# A nanobody against a FeoA family protein

The target is a FeoA family protein from *Oleidesulfovibrio alaskensis*.

Target sequence: MCLTHLQELQKAVVTAVSGNQELLKRLASMGLCSGTTVRMLKARKKGPLLVECKGTYLALSYDIASRIRLEPAQAVL

Starting nanobody, numbered sequentially along the chain: QVQLQESGGGLVQAGGSLRLSCAKSGRTSGIINMGWFRQAPGKEREFVAAIVLDFGITNYADSVKGRFTILRDKGMNTAYLQMNSLEPEDTAVYYCAAGEINFGFADGYDFWGQGTQVTVSS

Here is the predicted structure of the unmutated complex.
């Protein structure tokens, strides 16, 4: 699934991030890379998203969020 | 391209107040956060405050909590830094920053202003 589709208050694990090497390097340096757990906090309709990552807030544009692939963090589905 | 224009710096006595302004212009549609940093002579640039524009969520460095407030206008084109109870240790060049990612407040800034001097005299 894509980060833009994660429901509020749900957790998921990042499985892949797509983009140029500079974007991937920036996101990875902030800990947003494969294996990282994220939790959706707030989203605007086709607008920015606010997530929790490694105990801090991360705000992402819709375009950047659409490049982040996820799987559910736990079998809580 | 995004351009940031700071204003409002100057000389103030200890205990006084200043309000800094930073206006963004150009291709700003991807900008989601704005922040303020400062650099005193001989020191590293340090984080002061940031705001996630659409959500109004703020964060502050411990050294300025309770004294400084980051604000935005309704159009979300301008961020303000209201600085109260200023101390000589607040003397620095203050830089506005903006980015498409806000992660932990100090990282993710792609665009920077030229800086505005704030001098707090005892």
């Amino acid at each position: 699934m894509c980060l833009t589709h994660l429901q509020e208050l749900q957790k998921a694990v990042v499985t892949a991030v797509s983009g140029n090497q500079e974007l991937l390097k920036r996101l990875a340096s902030m800990g947003l890379c494969s294996g990282t757990t994220v939790r959706m906090l707030k989203a605007r309709k086709k607008g920015p998203l606010l997530v929790e990552c490694k105990g801090t807030y991360l705000a992402l544009s819709y375009d950047i969020a659409s490049r982040i692939r996820l799987e559910p963090a736990q079998a809580v589905l | 391209q995004v351009q940031l224009q700071e204003s409002g710096g100057g000389l103030v006595q200890a205990g006084g107040s200043l309000r800094l302004s930073c206006a963004k212009s150009g291709r700003t549609s991807g900008i989601i956060n704005m922040g303020w940093f400062r650099q005193a002579p001989g020191k590293e640039r340090e984080f002061v405050a940031a705001i996630v524009l659409d959500f109004g969520i703020t964060n502050y460095a411990d050294s300025v909590k309770g004294r400084f407030t980051i604000l935005r206008d309704k159009g979300m084109n301008t961020a303000y830094l209201q600085m109260n109870s200023l101390e000589p240790e607040d003397t620095a060049v203050y830089y506005c920053a903006a980015g498409e990612i806000n992660f932990g407040f100090a990282d993710g800034y792609d665009f920077w202003g030229q800086g505005t001097q704030v001098t707090v005299s005892s």

All structures and binding outcomes here are computed predictions, not laboratory measurements.

## CDR3, CDR1 and the target's Ala59

The first design has glycine in place of the binder's Asn102; relative to the start, predicted binding improves. The starting nanobody has no reliable placement on the target, whereas Gly102 makes a backbone-to-backbone hydrogen bond with target Ala59. Removing the side chain probably lets the backbones approach. This design becomes the reference, the best so far and the base for further mutations.

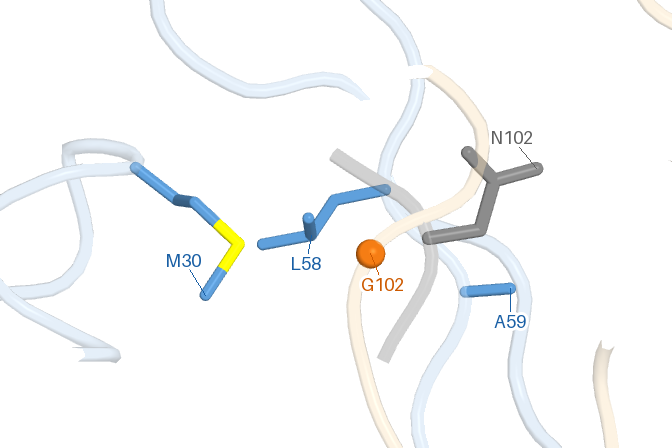
Glycine in place of Asn102 near target Met30, Leu58 and Ala59, with the old side chain gray, the new orange and target residues blue. Throughout, dashed lines are the polar contacts of just the one model drawn; the text counts only contacts that most of the models share.

When serine is put in place of Gly102, binding should weaken. The backbone hydrogen bond disappears, and serine only grazes target Met30, Leu58 and Ala59. Even a small side chain seems to crowd this spot, so glycine stays.

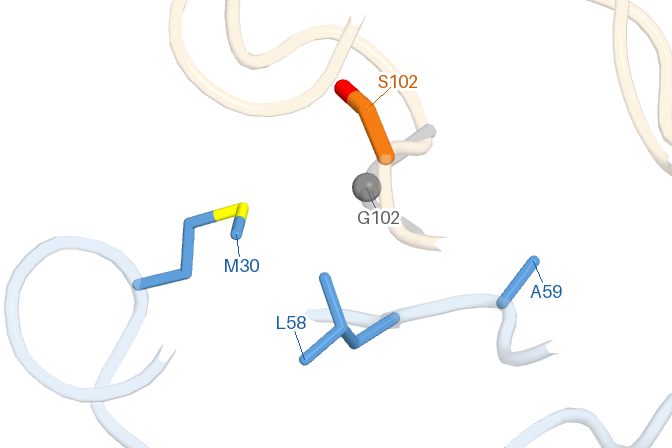
Serine in place of Gly102, with target Met30, Leu58 and Ala59.

Glutamine in place of Asn33, in CDR1, yields a binder predicted to grip less firmly than the reference. Asparagine brushes target Ala59, while the longer glutamine finds no lasting partner. Binder Phe103 shifts from target Leu50 toward Met30, Thr56 and Leu58, and binder Glu100 loses a hydrogen bond to target Ser61. The cost may lie in this rearrangement.

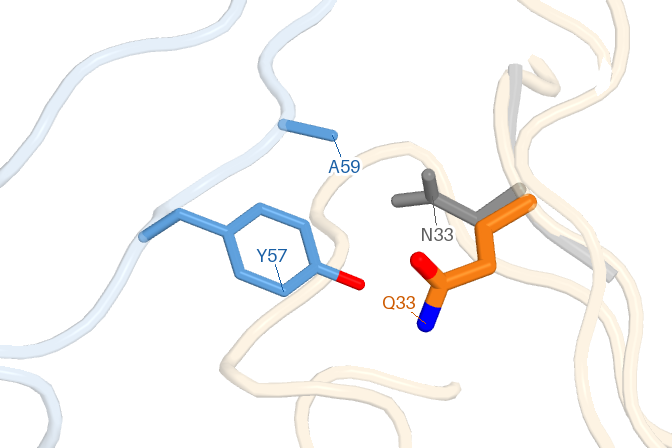
Glutamine in place of Asn33, with target Tyr57 and Ala59.

With tryptophan in place of Phe103 and histidine in place of Phe105, the nanobody is expected to be a better binder. Tryptophan keeps the old contacts with target Leu50 and Tyr57. Histidine keeps target Met30 but gives up Thr56 and Leu58, and binder Ile101 leaves target Arg26. These contacts do not explain the gain, and neither mutation can be credited alone. Both enter the reference.

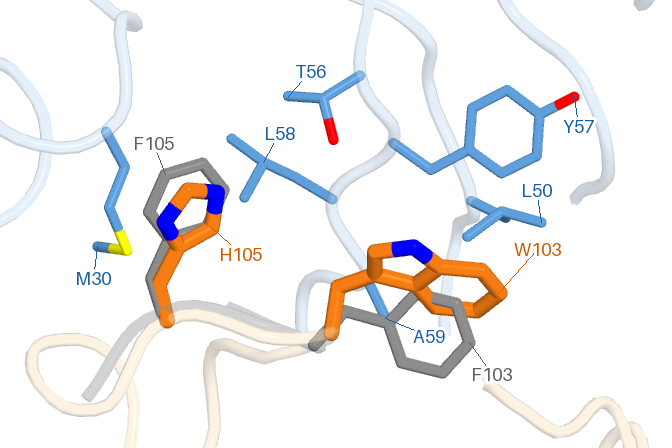
Tryptophan in place of Phe103 and histidine in place of Phe105, with target Met30, Leu50 and Tyr57.

## CDR2 and the target's Pro48 and Ser61

With isoleucine in place of Val52 and serine in place of Glu100, modelled binding goes down. Position 52, in CDR2, still rests on target Ala59. Serine keeps the backbone bond to target Ser61 but loses glutamate's additional hydrogen bond and its packing against Ser61 and Ile64. That reach may outweigh glutamate's repulsion from target Asp63, though the mutations are not tested separately.

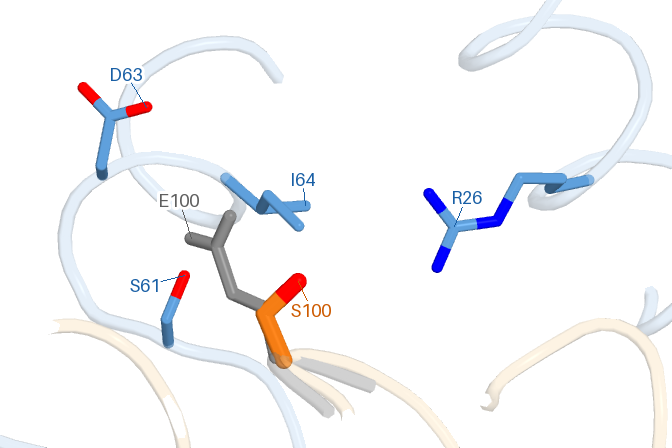
Serine in place of Glu100, with target Ser61, Asp63 and Ile64.

Predicted affinity for the variant with leucine in place of Phe55 falls. The CDR2 ring lies across target Lys42, Ala43, Arg44, Pro48 and Leu49; leucine misses Ala43 and Leu49. Binder Val52 also moves from target Ala59 to Pro48. A broad ring probably covers this surface better.

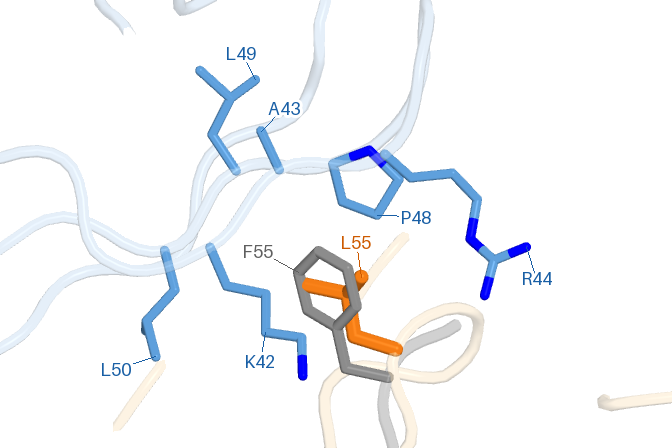
Leucine in place of Phe55, with target Lys42, Arg44, Pro48 and Leu49.

## CDR3 and the helix around the target's Arg26

Next comes isoleucine in place of Gly102; predicted binding deteriorates sharply. Where glycine bonds to target Ala59, the model now cannot place the binder reliably. As with asparagine and serine, the likely reason is too little room for a side chain.

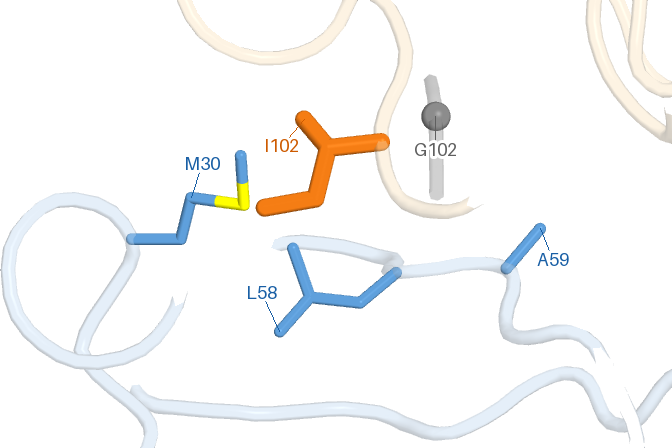
Isoleucine in place of Gly102, with target Met30, Leu58 and Ala59.

When serine is put in place of Asp107, binding should stay about the same. Both residues form a backbone hydrogen bond to target Arg26 and a hydrogen bond to Ser29, so the negative charge appears dispensable. The reference keeps aspartate.

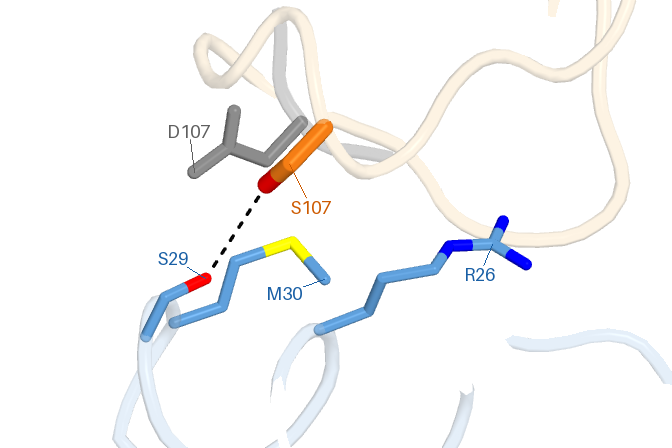
Serine in place of Asp107, with target Arg26 and Ser29.

Lysine in place of Val52, together with valine in place of Ile101, yields a binder predicted to grip far less firmly. No dependable pose remains. In the reference, Val52 touches target Ala59, and Ile101 nestles among target Leu27, Met30, Leu60 and Ile64. A charge at a nonpolar contact, an underfilled hydrophobic patch, or both could be responsible.

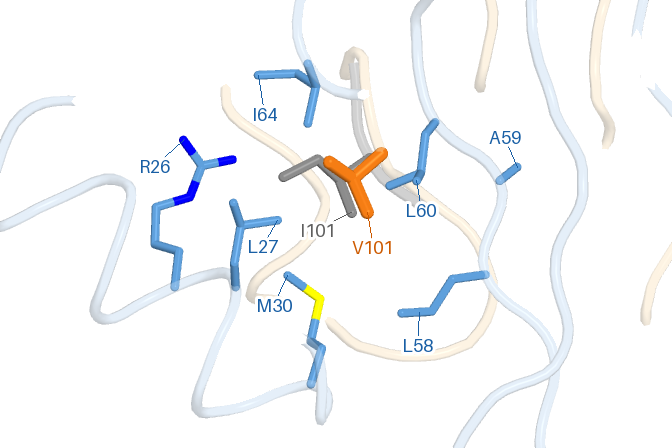
Valine in place of Ile101, laid onto the earlier design's pose, with target Leu27, Met30, Leu60 and Ile64.

With phenylalanine in place of Ile101, the nanobody is expected to be a roughly equivalent binder. The ring keeps isoleucine's partners and also reaches target Leu23 and Arg26. The patch seems to accept a larger hydrophobic group without rewarding it, and isoleucine stays.

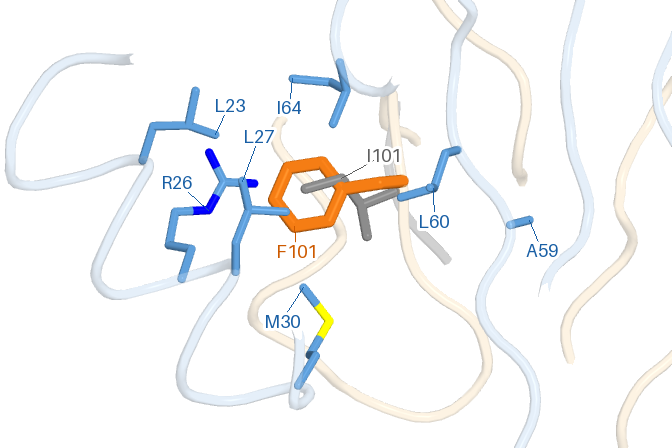
Phenylalanine in place of Ile101, with target Leu23, Arg26, Leu27, Met30, Leu60 and Ile64.

## The target's strands and Arg26

With leucine in place of Ile32, phenylalanine in place of Trp103 and arginine in place of Tyr109, modelled binding drops steeply. The binder loses its defined placement. In the reference, Ile32 lies against target Pro48, Ala59, Leu60 and Ser61, Trp103 meets Leu50 and Tyr57, and Tyr109 skims Arg26. Phe103 is compatible with a pose in earlier designs, so suspicion leans toward the altered branching at 32 or a positive charge near target Arg26.

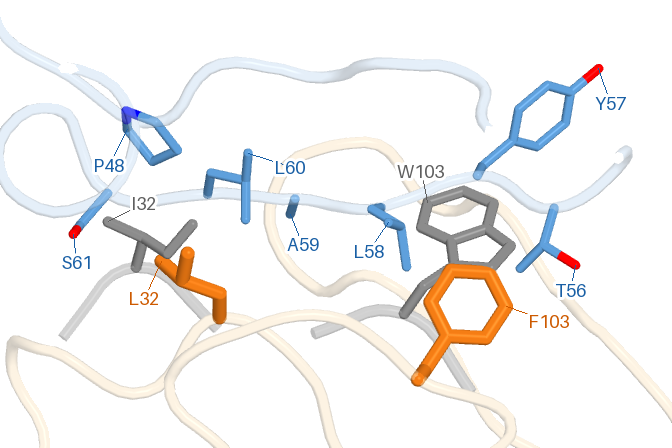
Leucine in place of Ile32 and phenylalanine in place of Trp103, with target Pro48, Tyr57, Ala59 and Ser61.

Predicted affinity for the variant with tryptophan in place of Ile57, asparagine in place of Asp107 and lysine in place of Asp110 goes up. Isoleucine, in CDR2, reaches only target Lys42; tryptophan also covers Arg44, Pro48, Leu49 and Leu50. Binder Asn33 gains a hydrogen bond to the backbone of target Ala59, while binder Ile32 and Val52 lose contact with that residue.

Meanwhile, Asn107 loses aspartate's hydrogen bonds, and Lys110 replaces a salt bridge to target Arg26 with a like-charge pairing. Tryptophan's wide coverage plausibly outweighs these losses, but no design isolates it. All three mutations join the reference.

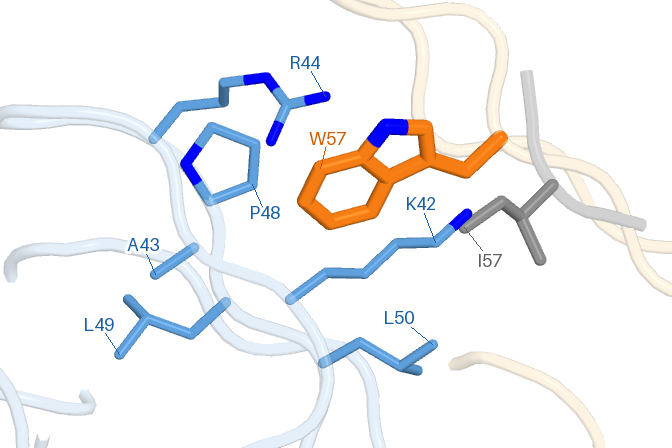
Tryptophan in place of Ile57, with target Lys42, Arg44, Pro48, Leu49 and Leu50.

Next come leucine in place of Phe55 and tyrosine in place of Trp57; predicted binding deteriorates greatly. Leucine preserves the contacts with target Arg44 and Pro48, but tyrosine retains only Lys42, and binder Asn33 loses its bond to target Ala59. The smaller ring probably covers too little, although leucine, unfavorable earlier, may share the blame.

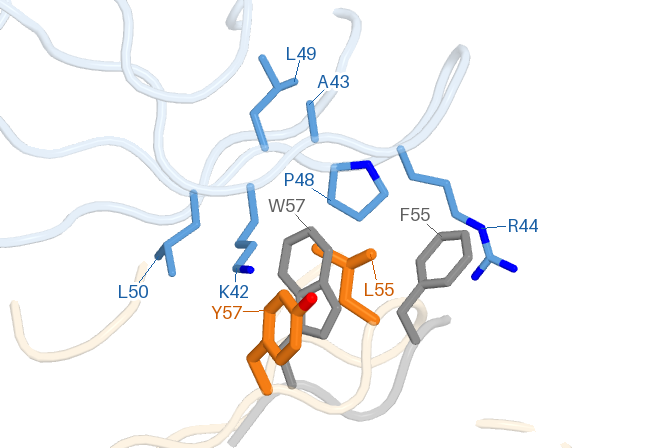
Leucine in place of Phe55 and tyrosine in place of Trp57, with target Lys42, Arg44 and Pro48.

When arginine in place of Gly30, glutamate in place of Trp57 and proline in place of Gly108 are combined, binding should weaken severely. The model finds no trustworthy arrangement. In the reference, Gly30 of CDR1 brushes target Ser61, and Gly108 makes a backbone hydrogen bond to target Arg26. Arginine adds bulk, glutamate lacks tryptophan's flat surface and proline constrains the backbone; any could be the cause.

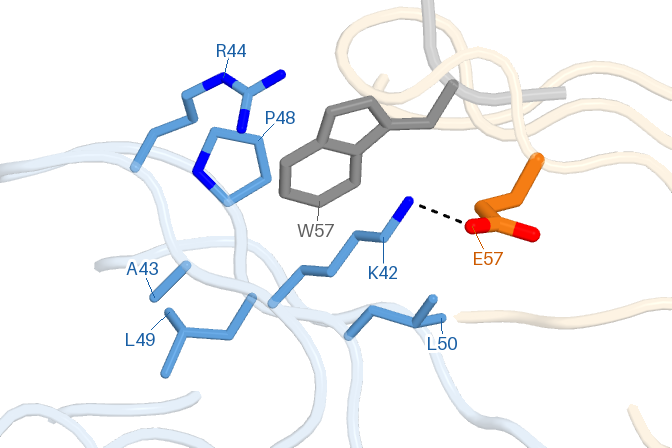
Glutamate in place of Trp57, with target Lys42, Arg44, Pro48 and Leu50.

Aspartate in place of Gly108 yields a binder predicted to grip less firmly. The backbone bond to target Arg26 survives, but no salt bridge forms. Binder Glu100 and His105 lose their packing against target Ser61 and Met30, respectively, suggesting that CDR3 sits best with flexible glycine here.

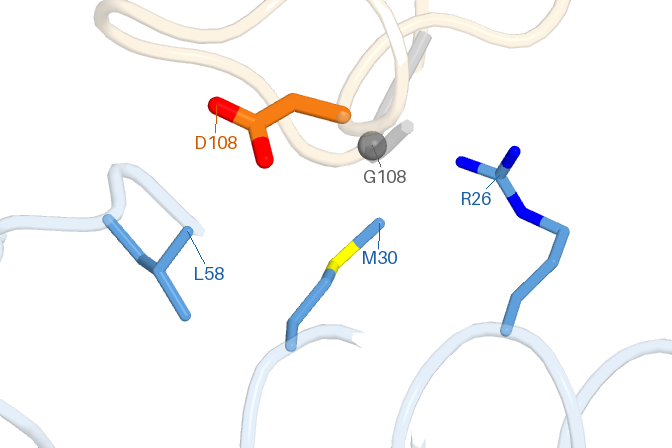
Aspartate in place of Gly108, with target Arg26, Met30 and Leu58.

With serine in place of Asp54, arginine in place of Asn107 and aspartate in place of Gly108, the nanobody is expected to be an inferior binder. Ser54 newly grazes target Pro48, Arg107 bonds to the backbone of target Ser29, and Asp108 keeps the bond to Arg26. However, binder Asn33 and Glu100 lose hydrogen bonds to target Ala59 and Ser61. Asp108, unfavorable alone, may account for the decline.

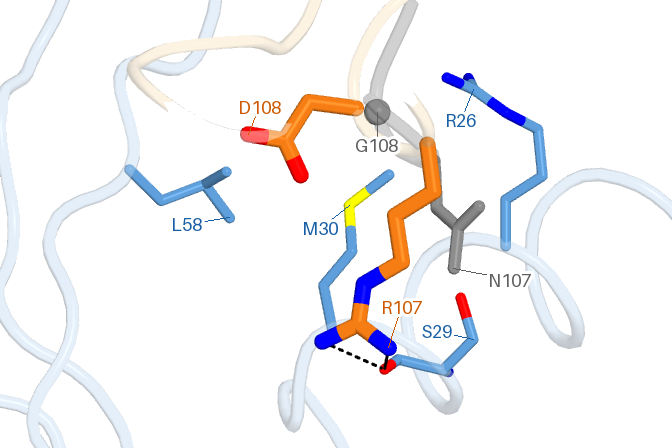
Arginine in place of Asn107 and aspartate in place of Gly108, with target Arg26, Ser29 and Met30.

## The whole interface

The best design carries Trp57, Gly102, Trp103, His105, Asn107 and Lys110. It is predicted to bind far better than the start, with moderate confidence in its interface.

Final sequence: QVQLQESGGGLVQAGGSLRLSCAKSGRTSGIINMGWFRQAPGKEREFVAAIVLDFGWTNYADSVKGRFTILRDKGMNTAYLQMNSLEPEDTAVYYCAAGEIGWGHANGYKFWGQGTQVTVSS

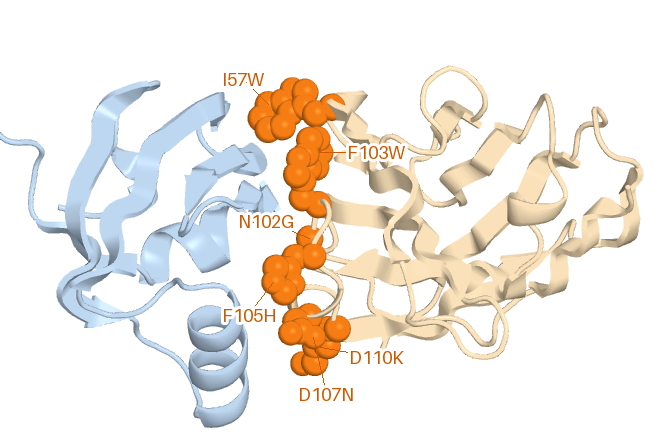
The final complex, with the target pale blue, the binder pale orange and side chains that differ from the start as orange spheres.

The predictions favor a CDR3 lying close to the target's backbone, with glycine at 102 against Ala59 and Glu100 bonded to Ser61. Between them, position 101 suits isoleucine or phenylalanine, filling the target's Leu27, Met30, Leu60 and Ile64 patch. Trp103 and His105, favored as a pair, cover the strand around target Leu58.

In CDR2, the predictions favor broad aromatic rings, Phe55 and Trp57, over target Arg44 and Pro48. In CDR1, they favor keeping Asn33 beside target Ala59, while Ile32 rests on Leu60 and Ser61. Binder position 107 tolerates serine, and the salt bridge from 110 appears inessential.

The changes to avoid are a side chain at 102, glutamine at 33, leucine at 55 and aspartate at 108. Shrinking 57, 100 or 101 and adding charge at 52 also look risky, though that evidence comes only from combined mutations.